Client: The target is a phage protein, or possibly one domain of it, and the binder is an antibody Fv.

Target sequence: MALTKINVEIFVEMYDCECCGAYDTVSVTDDKGNDWYYDGHFGGTNCPFPIKTYSIRETKKNARKWYRENGFDAKISVSDKRM

Starting heavy and light chains: VH: EVKLVESGGGLVQPGGSRKLSCAASGFTVGNHLMAWVRQAPGKGPEWVAFIKAGSDKKYYADTVTGRFTISRENAKNTLYLEMSSLRSEDTAMYYCARLTHPTRRRKRSSYWGQGTSVTVSS VL: DVVMTQTPLSLPVSLGDQASISCRSSQSLLYKYGYILLHWYLQKPGQSPKLLIYKLSKRESGVPDRFSGSGSGTDFTLKISRVEAEDLGVYFCSQSLKMMSTFGGGTKLEIK

Predicted structure:
């Protein structure tokens, strides 16, 4: 069965919290209007697949697995703005 | 227009208790990282407590742990700081602050209220 | 905790003077990716502190270019090229590398 194509953007940045220190954050958006986040310092996330800020490759692999299980062939672009 | 209005300060004896309130308008407190920051006379600010957006996870400075409790009441759009076992070094102006939620690639920014004064003195 | 130490405590100036305020941290504020997580706030009389400079040298929106921040390692400087009356108040440096973020004790910029 052919999977539905979907574009997925993973955006990684450093967040400089005024009271709570600096940490990496991730946002994930896609063509279906999903808008998920991962907050590496406070451990909060509403993203349905694991986010590994230390391994973009593993994160993309986890994303593709989740999207495939949900009927999608994900084309994932990553913008890493920590630099 | 975003507003944060603190109240509940005043004079209190050592060992006493106080509950500070921060009435918010122009945004929903439950959607933001909210904090209390204090400033003793002639000194720099000190972050004392914050509460995470979307959950009730709470964090405290070592100087207030066990004595202060941060909370919010979403129905009233209000942030609270319950203070107990007060000491003279807790004397300060107390500010409520809204911190930026870490989504959508936003520039760092915060909004502080005007403050409410707490004086701990015999 | 990261200790932030400011000098001088008080800096009397005449309007139009150049002013220089120092801040020292008890440890490096260099974050990975090359950011230096040192910020400056200005507190005018009767107001809460407001962000002025962030990440060492970046001016917050609406901050005039007579303000500049610099430094490296643990030594940081805020400079004001020509002091104006609206610049008077207390300046605080702060670090956001380690939770809880900490502030310096302040430098009061005041008229001679």
């Amino acid at each position: 069965m052919a999977l539905t194509k979907i574009n997925v953007e993973i955006f990684v940045e450093m967040y400089d919290c005024e009271c709570c220190g600096a940490y990496d954050t991730v946002s994930v958006t896609d063509d279906k209007g999903n808008d998920w986040y991962y907050d590496g310092h406070f451990g909060g996330t509403n993203c349905p697949f694991p986010i590994k800020t230390y391994s973009i490759r593993e994160t993309k692999k986890n994303a593709r697995k989740w999207y495939r299980e949900n009927g999608f062939d994900a084309k994932i672009s990553v913008s890493d703005k920590r630099m | 227009e975003v507003k944060l209005v603190e109240s509940g300060g005043g004079l209190v004896q050592p060992g006493g208790s106080r509950k500070l309130s921060c009435a918010a308008s122009g945004f929903t407190v439950g959607n933001h990282l909210m904090a209390w920051v204090r400033q003793a006379p002639g000194k720099g600010p000190e972050w004392v407590a914050f509460i995470k957006a979307g959950s009730d996870k709470k964090y405290y400075a070592d100087t207030v742990t066990g004595r202060f409790t941060i909370s919010r009441e979403n129905a009233k759009n209000t942030l609270y700081l319950e203070m107990s076992s007060l000491r003279s070094e807790d004397t300060a102006m107390y500010y409520c602050a809204r911190l930026t939620h870490p989504t959508r690639r936003r520039k760092r920014s915060s909004y502080w209220g005007q403050g409410t004064s707490v004086t701990v003195s015999s | 905790d990261v200790v932030m130490t400011q000098t001088p405590l008080s800096l009397p100036v005449s309007l139009g003077d150049q002013a220089s305020i120092s801040c020292r941290s008890s440890q490096s504020l260099l974050y990975k990716y090359g950011y230096i997580l040192l910020h400056w706030y200005l507190q005018k009389p009767g107001q809460s502190p407001k962000l002025l400079i962030y990440k060492l040298s970046k001016r917050e929106s609406g901050v005039p270019d007579r303000f500049s921040g610099s430094g490296s390692g643990t030594d940081f400087t805020l400079k004001i090229s020509r002091v104006e009356a609206e610049d008077l108040g207390v300046y605080f440096c702060s670090q956001s590398l380690k939770m809880m973020s900490t502030f310096g004790g302040g430098t009061k910029l005041e008229i001679k």

What does the site look like?

Consultant: It centres on a run of cysteines and acidic residues, D16 to C20, with aromatic Y15, Y37 and F42 nearby and M14, D24 and R82 facing the light chain. Target residues carry no prefix, binder residues take H: or L:, and numbering is sequential along each chain. All structures and outcomes here are computed predictions about the interface, not measurements.

Client: The first trial makes H:L33->P in CDR-H1 and H:G54->F in CDR-H2. What happens?

Consultant: Predicted affinity increases, and both substitutions are kept. Position H:33 only grazes the target before and after, but H:F54 rests against Y37, where glycine had no consistent contact. Aromatic packing is a plausible reason, though the pair is not separated.

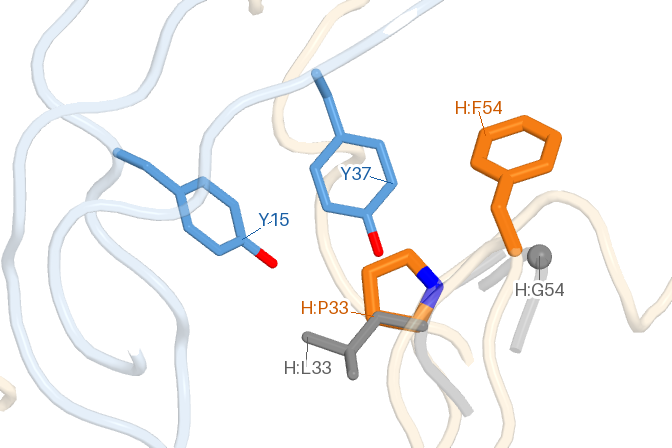
H:L33->P and H:G54->F beside Y15 and Y37, the old binder overlaid on the new pose, with old side chains gray, new ones orange and target residues blue. Here and below, any dashes link polar atoms that lie close in one sampled model; a bond that most other predictions lack is treated as absent in the text.

Client: What about H:A35->W in CDR-H1 with L:M99->T in CDR-L3?

Consultant: The pair ranks far worse than the best design so far and is dropped. H:A35 lay just beside C19, and L:M99 packed against C20 and F42. The variant has no reliable pose, so crowding by tryptophan and lost hydrophobic reach with threonine are only possibilities.

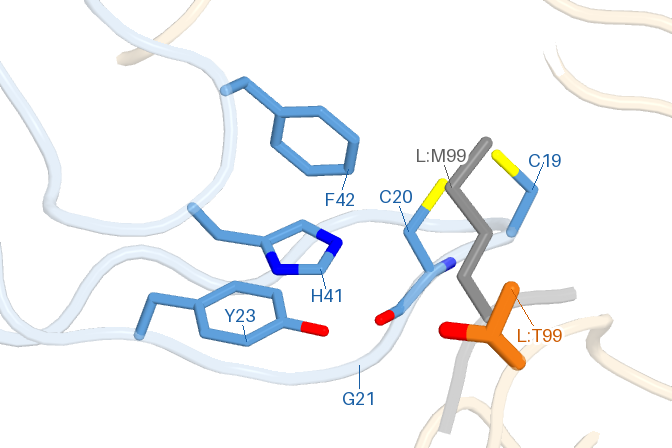
L:M99->T with C19, C20, G21 and F42.

Client: And H:F54->N with H:L99->M in CDR-H3?

Consultant: The ranking is about the same, so neither is adopted. Asparagine gives up the Y37 contact, while methionine keeps leucine's packing on E18 and adds C19. Loss and gain may cancel, or both may matter little.

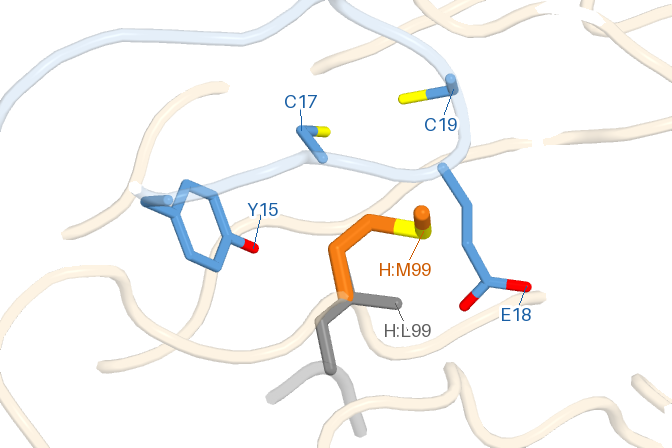
H:L99->M with Y15, C17, E18 and C19.

Client: Next is H:P102->Y in CDR-H3 with L:K55->Y in CDR-L2.

Consultant: Predicted affinity is essentially unchanged, and the design stays as it is. H:Y102 keeps Y15 and adds Y37, but loses proline's backbone hydrogen bond to T25. L:Y55 still lies against D16 and reaches M14, but gives up the D16 salt bridge. The extra packing seems only to offset the lost polar contacts.

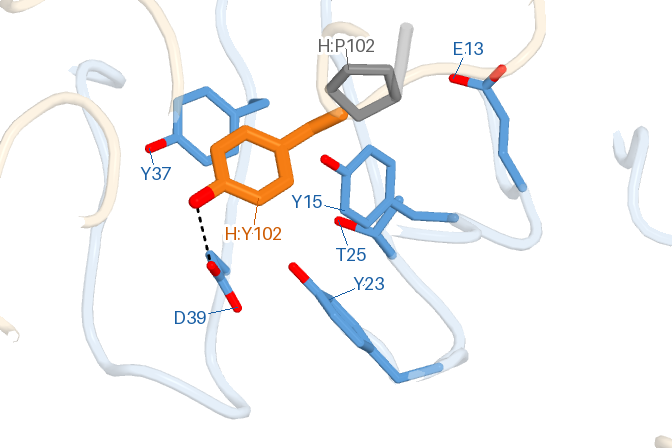
H:P102->Y with Y15, T25 and Y37.

Client: What does L:S101->P in CDR-L3 do alone?

Consultant: It is expected to reduce affinity and is discarded. Serine hydrogen-bonds to the backbone of E18 and C19, and its own backbone pairs with C19. Proline lacks both the hydroxyl and the amide hydrogen, so it probably disrupts this arrangement, although no dependable pose shows how.

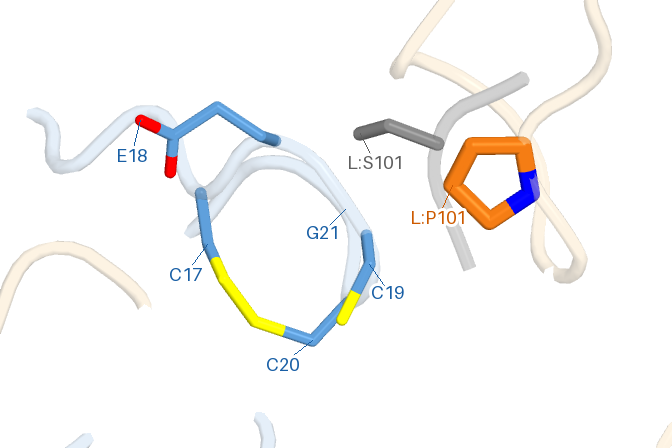
L:S101->P with the target segment C17 to G21.

Client: How about H:P102->Q with L:S101->W?

Consultant: This is expected to be a much weaker binder, so serine and proline stay. The contacts at stake are those of H:P102 with Y15 and T25, and of L:S101 with E18 and C19. Tryptophan may be too large so near the target backbone, but the pose is uncertain and glutamine could contribute.

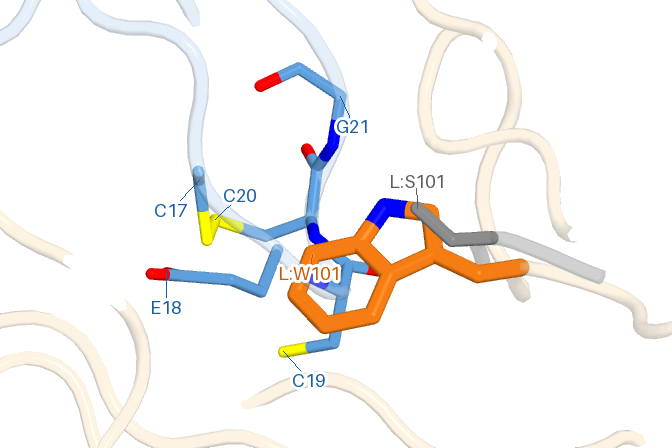
L:S101->W with C17 to G21, the variant overlaid on the earlier design's pose.

Client: And L:S96->A, also in CDR-L3?

Consultant: It ranks about level and is not taken up. In this design serine only brushes C17, E18, G21 and A22, and alanine does much the same, suggesting that the hydroxyl contributes little here.

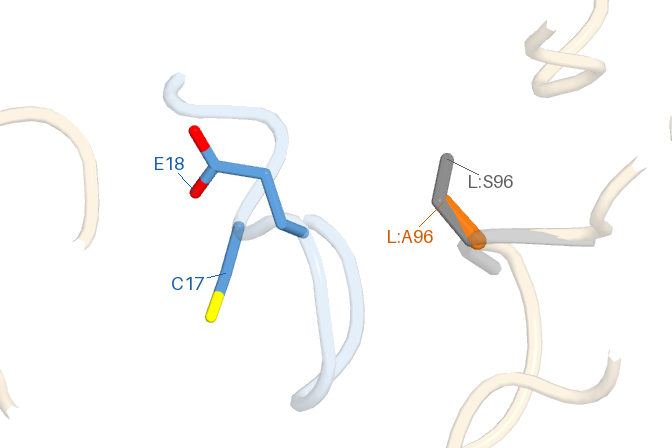
L:S96->A with C17 and E18.

Client: The next trial combines L:Y31->R and L:L37->I in CDR-L1 with L:S101->D.

Consultant: Predicted affinity decreases sharply, and all three are rejected. L:Y31 packed against M14 and A22, which L:L37 only skimmed. Arginine removes that aromatic surface, and aspartate would bring negative charge near E18. Either could hurt, but without a trustworthy pose the cause stays open.

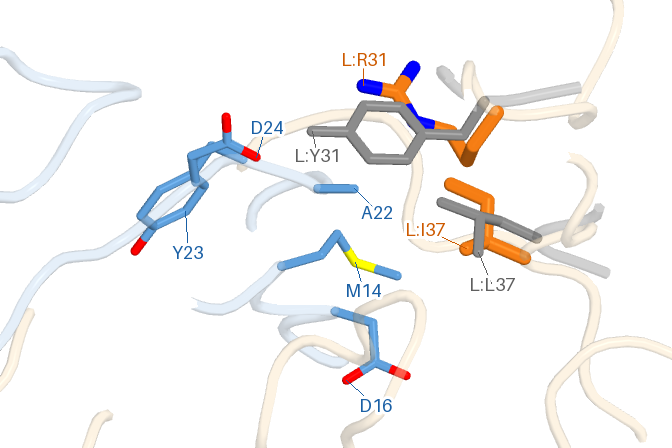
L:Y31->R and L:L37->I with M14, D16, A22 and D24, the variant overlaid on the earlier design's pose.

Client: What about H:K52->P in CDR-H2?

Consultant: It is predicted to boost binding and becomes the best design so far. Proline keeps lysine's packing on F42 but loses the salt bridge to D39. Elsewhere H:F54 reaches N46, H:P102 reaches Y37 and H:R104 reaches F11. Perhaps a stiffer loop seats the heavy chain better, outweighing the lost charge pair.

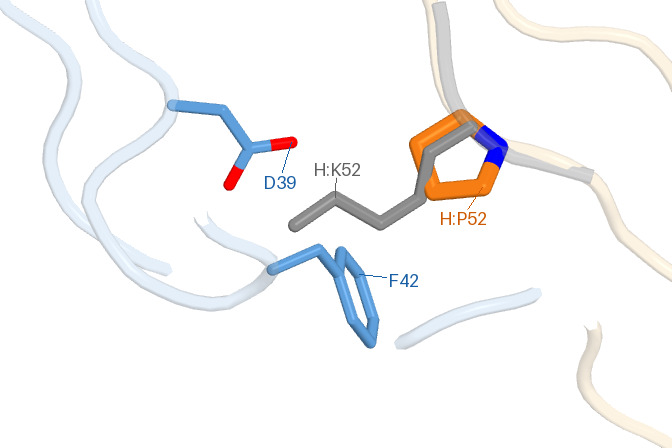
H:K52->P with D39 and F42, the old binder overlaid on the new pose.

Client: Then L:K55->V with L:K98->T in CDR-L3?

Consultant: Expected affinity holds steady, and neither is retained. Valine loses the D16 salt bridge, while position L:98 stays at the fringe near G21. As in the trial with tyrosine at L:55, that bridge appears dispensable.

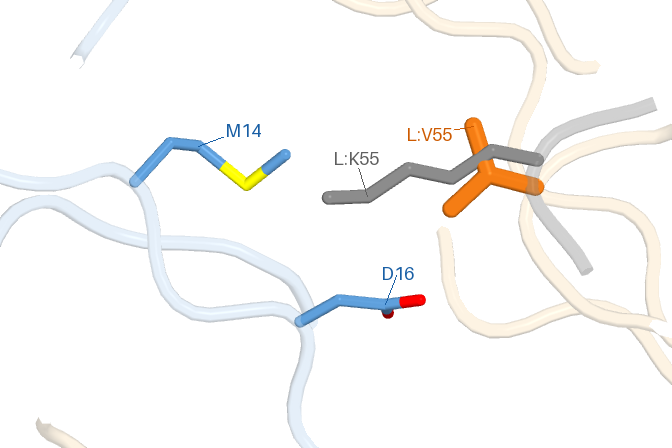
L:K55->V with M14 and D16.

Client: What comes of H:H101->T and H:T103->R in CDR-H3, together with L:M99->F?

Consultant: They are expected to enhance affinity, and all three carry forward. H:T101 loses histidine's faint contact with Y15. H:R103 trades packing on S27 for a salt bridge with D35, and neighbouring H:R104 gains one with E9. L:F99 covers C20 and F42 as methionine did, now with an aromatic ring. Charge pairing and packing may both help, but their shares are unknown.

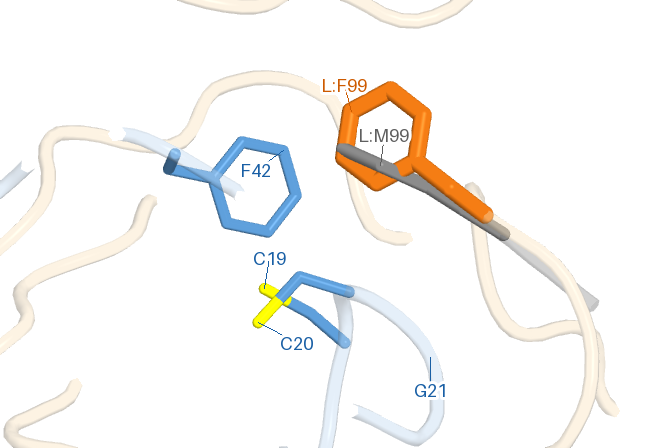
L:M99->F with C19, C20, G21 and F42.

Client: And L:F99->D by itself?

Consultant: Predicted affinity decreases, so phenylalanine stays. Aspartate loses F42 and hardly reaches C20, and adjacent L:M100 lets go of C19. This single substitution suggests that the patch prefers a sizeable nonpolar side chain to a short charged one.

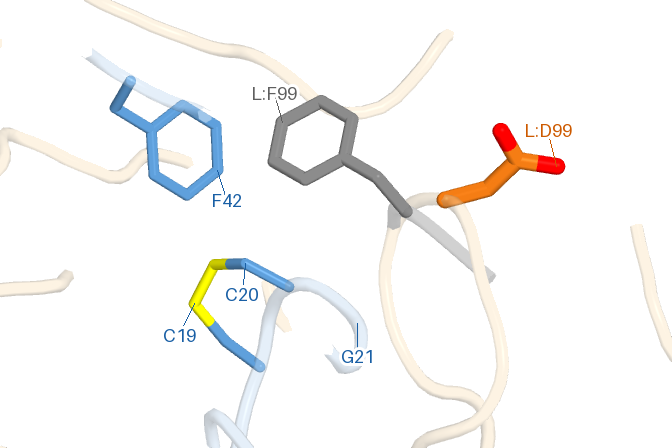
L:F99->D with C19, C20, G21 and F42.

Client: Now H:L99->Y with L:Y33->N in CDR-L1.

Consultant: The variant ranks worse and is set aside. H:Y99 adds C17 to leucine's contacts with E18 and C19, but H:T100 loses its packing on Y15 and its backbone bond to E18. L:N33 keeps only M83, giving up M14, R82 and the hydrogen bond to D24. A crowded CDR-H3, the missing light-chain ring, or both could be responsible.

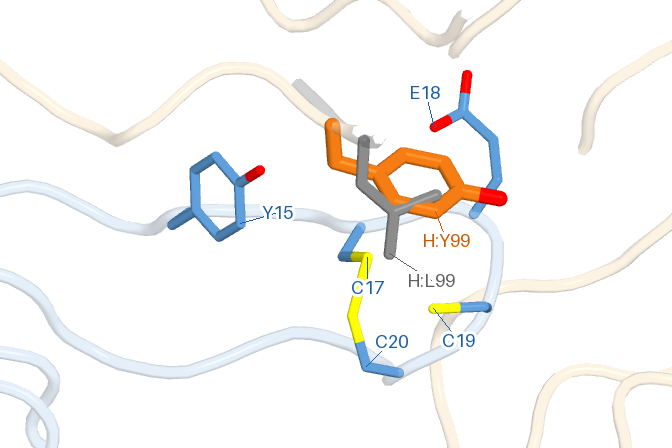
H:L99->Y with Y15, C17, E18 and C19.

Client: What about H:T100->S in CDR-H3 with L:S101->G?

Consultant: Together they give a predicted stronger binder, now the best design so far. H:S100 keeps threonine's hydrogen bonds to Y15 and E18, shedding the packing on Y15. L:G101 loses serine's side-chain contacts but preserves the backbone pairing with C19. Smaller residues may let the loops settle better, which would fit the poorer results with proline, tryptophan and aspartate at L:101, though neither substitution is tested alone.

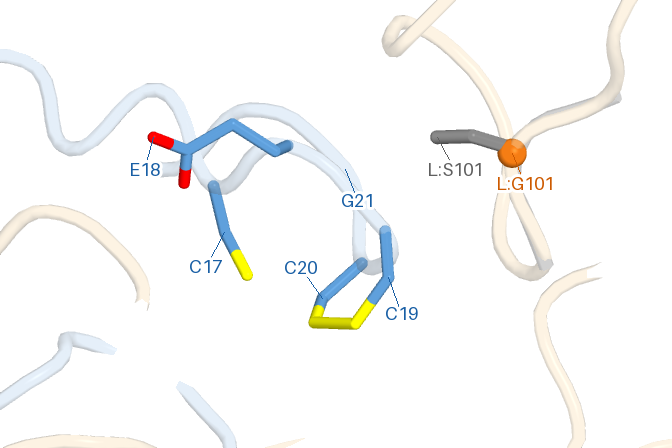
L:S101->G with the target segment C17 to G21.

Client: Suppose we make H:P33->L, H:F54->N and L:F99->M.

Consultant: That is predicted to diminish binding greatly, and none is kept. H:L33 now presses on C17 and C20, where proline had only glancing contact with Y15 and Y37. H:N54 keeps T45 and N46, adding a backbone bond to T45, but loses Y37. L:M99 still covers C20 and F42. Elsewhere H:F50 loses C17 and H:S100 its backbone bond to E18. Asparagine was tolerated in an earlier pair, so the loss may involve leucine or the combination.

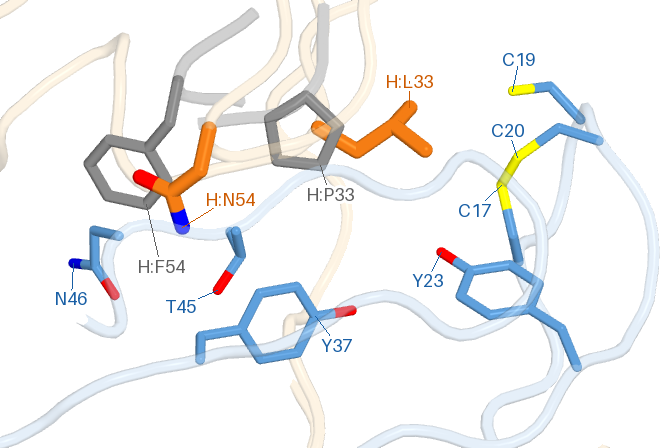
H:F54->N and H:P33->L with C17, C20, Y37, T45 and N46.

Client: How does L:Y33->R fare?

Consultant: It is expected to reduce affinity, so tyrosine remains. Tyrosine hydrogen-bonds to D24 and R82 and packs against both and M83. Arginine forms a salt bridge with D24 and still contacts R82 and M83, but sets its positive charge beside that of R82. Repulsion probably offsets the new bridge, and the ring's fit may be missed too.

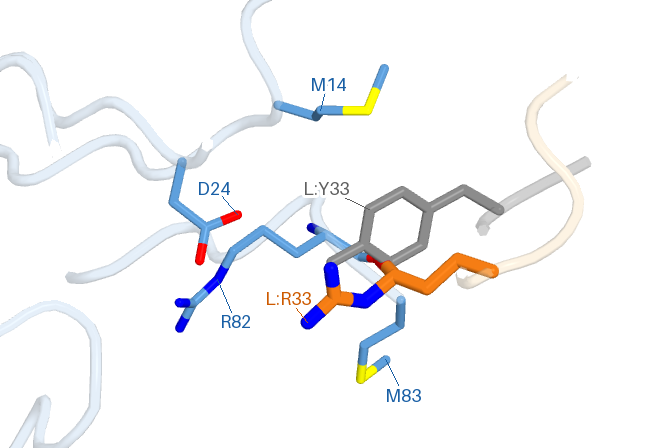
L:Y33->R with M14, D24, R82 and M83.

Client: And H:P102->N with L:F99->Y?

Consultant: These rank worse and are left out. Proline contacts Y15, T25 and Y37, whereas asparagine retains only Y15. L:Y99 keeps C20 but loses F42. Both substitutions add polarity and lose packing, so either may account for the decline.

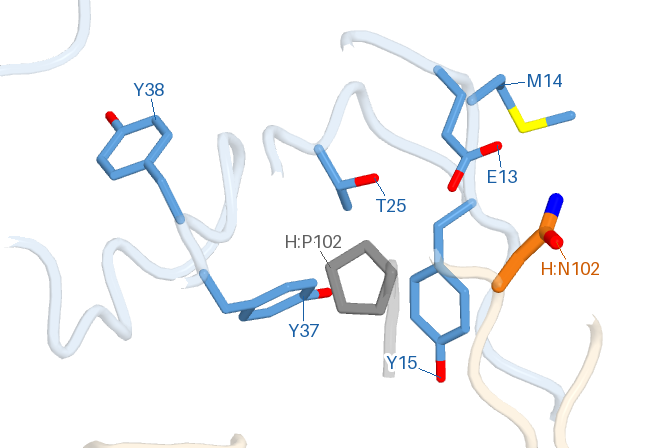
H:P102->N with Y15, T25 and Y37.

Client: What about H:R103->K, H:R104->Q and H:S110->G, all in CDR-H3?

Consultant: Predicted affinity decreases, and the design is left unchanged. H:K103 preserves the D35 salt bridge, and H:G110 turns a slight contact with E18 into a backbone hydrogen bond. H:Q104 merely brushes Y15, losing arginine's packing on F11, hydrogen bonds to E13 and S27, and salt bridge with D35. That makes H:R104->Q the likeliest cause, though it is not isolated.

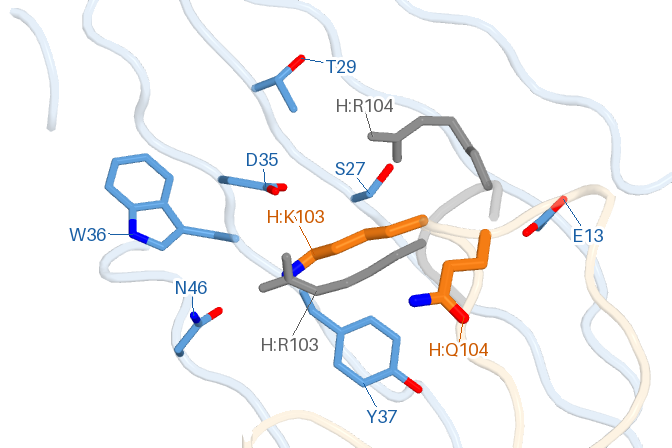
H:R103->K and H:R104->Q with E13, S27 and D35.

Client: Which design is best overall?

Consultant: The one carrying H:L33->P, H:K52->P, H:G54->F, H:T100->S, H:H101->T, H:T103->R, L:M99->F and L:S101->G. It ranks far better than the start, and its interface is predicted with confidence.

Final heavy and light chains: VH: EVKLVESGGGLVQPGGSRKLSCAASGFTVGNHPMAWVRQAPGKGPEWVAFIPAFSDKKYYADTVTGRFTISRENAKNTLYLEMSSLRSEDTAMYYCARLSTPRRRRKRSSYWGQGTSVTVSS VL: DVVMTQTPLSLPVSLGDQASISCRSSQSLLYKYGYILLHWYLQKPGQSPKLLIYKLSKRESGVPDRFSGSGSGTDFTLKISRVEAEDLGVYFCSQSLKFMGTFGGGTKLEIK

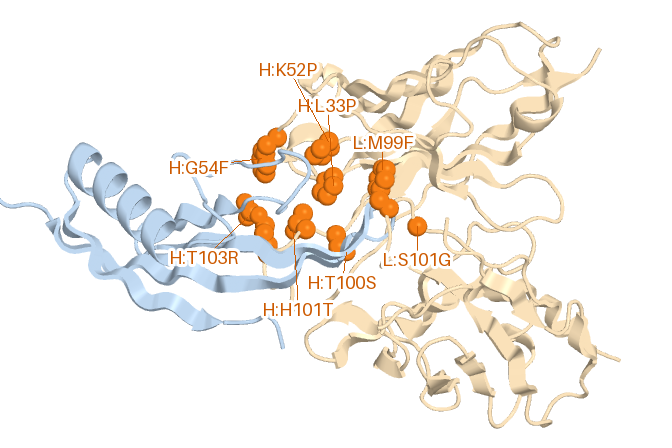
The whole final complex, with the target pale blue, the binder pale orange and side chains that differ from the start as orange spheres.

Client: So what does this target want from a binder?

Consultant: The predictions favor a close fit around C17 to C20. Small H:S100 and L:G101 supply hydrogen bonds to E18 and C19, while H:W47, H:F50 and H:L99 pack around them. F42 is met by nonpolar and aromatic side chains at H:P52, H:Y59 and L:F99, and Y37 by H:F54 and H:P102, although alternatives at these last two are sometimes tolerated.

At the edges, the predictions favor arginines at H:103 and H:104 facing D35, and tyrosines at L:31, L:33 and L:35 covering M14, A22, D24, R82 and M83. They argue against proline, and probably bulk or negative charge, at L:101, against a short acidic residue at L:99, and against positive charge at L:33 beside R82. A salt bridge alone is a poor guide, since predicted affinity rises as the one from H:52 to D39 is lost and falls as the one from L:33 to D24 is gained.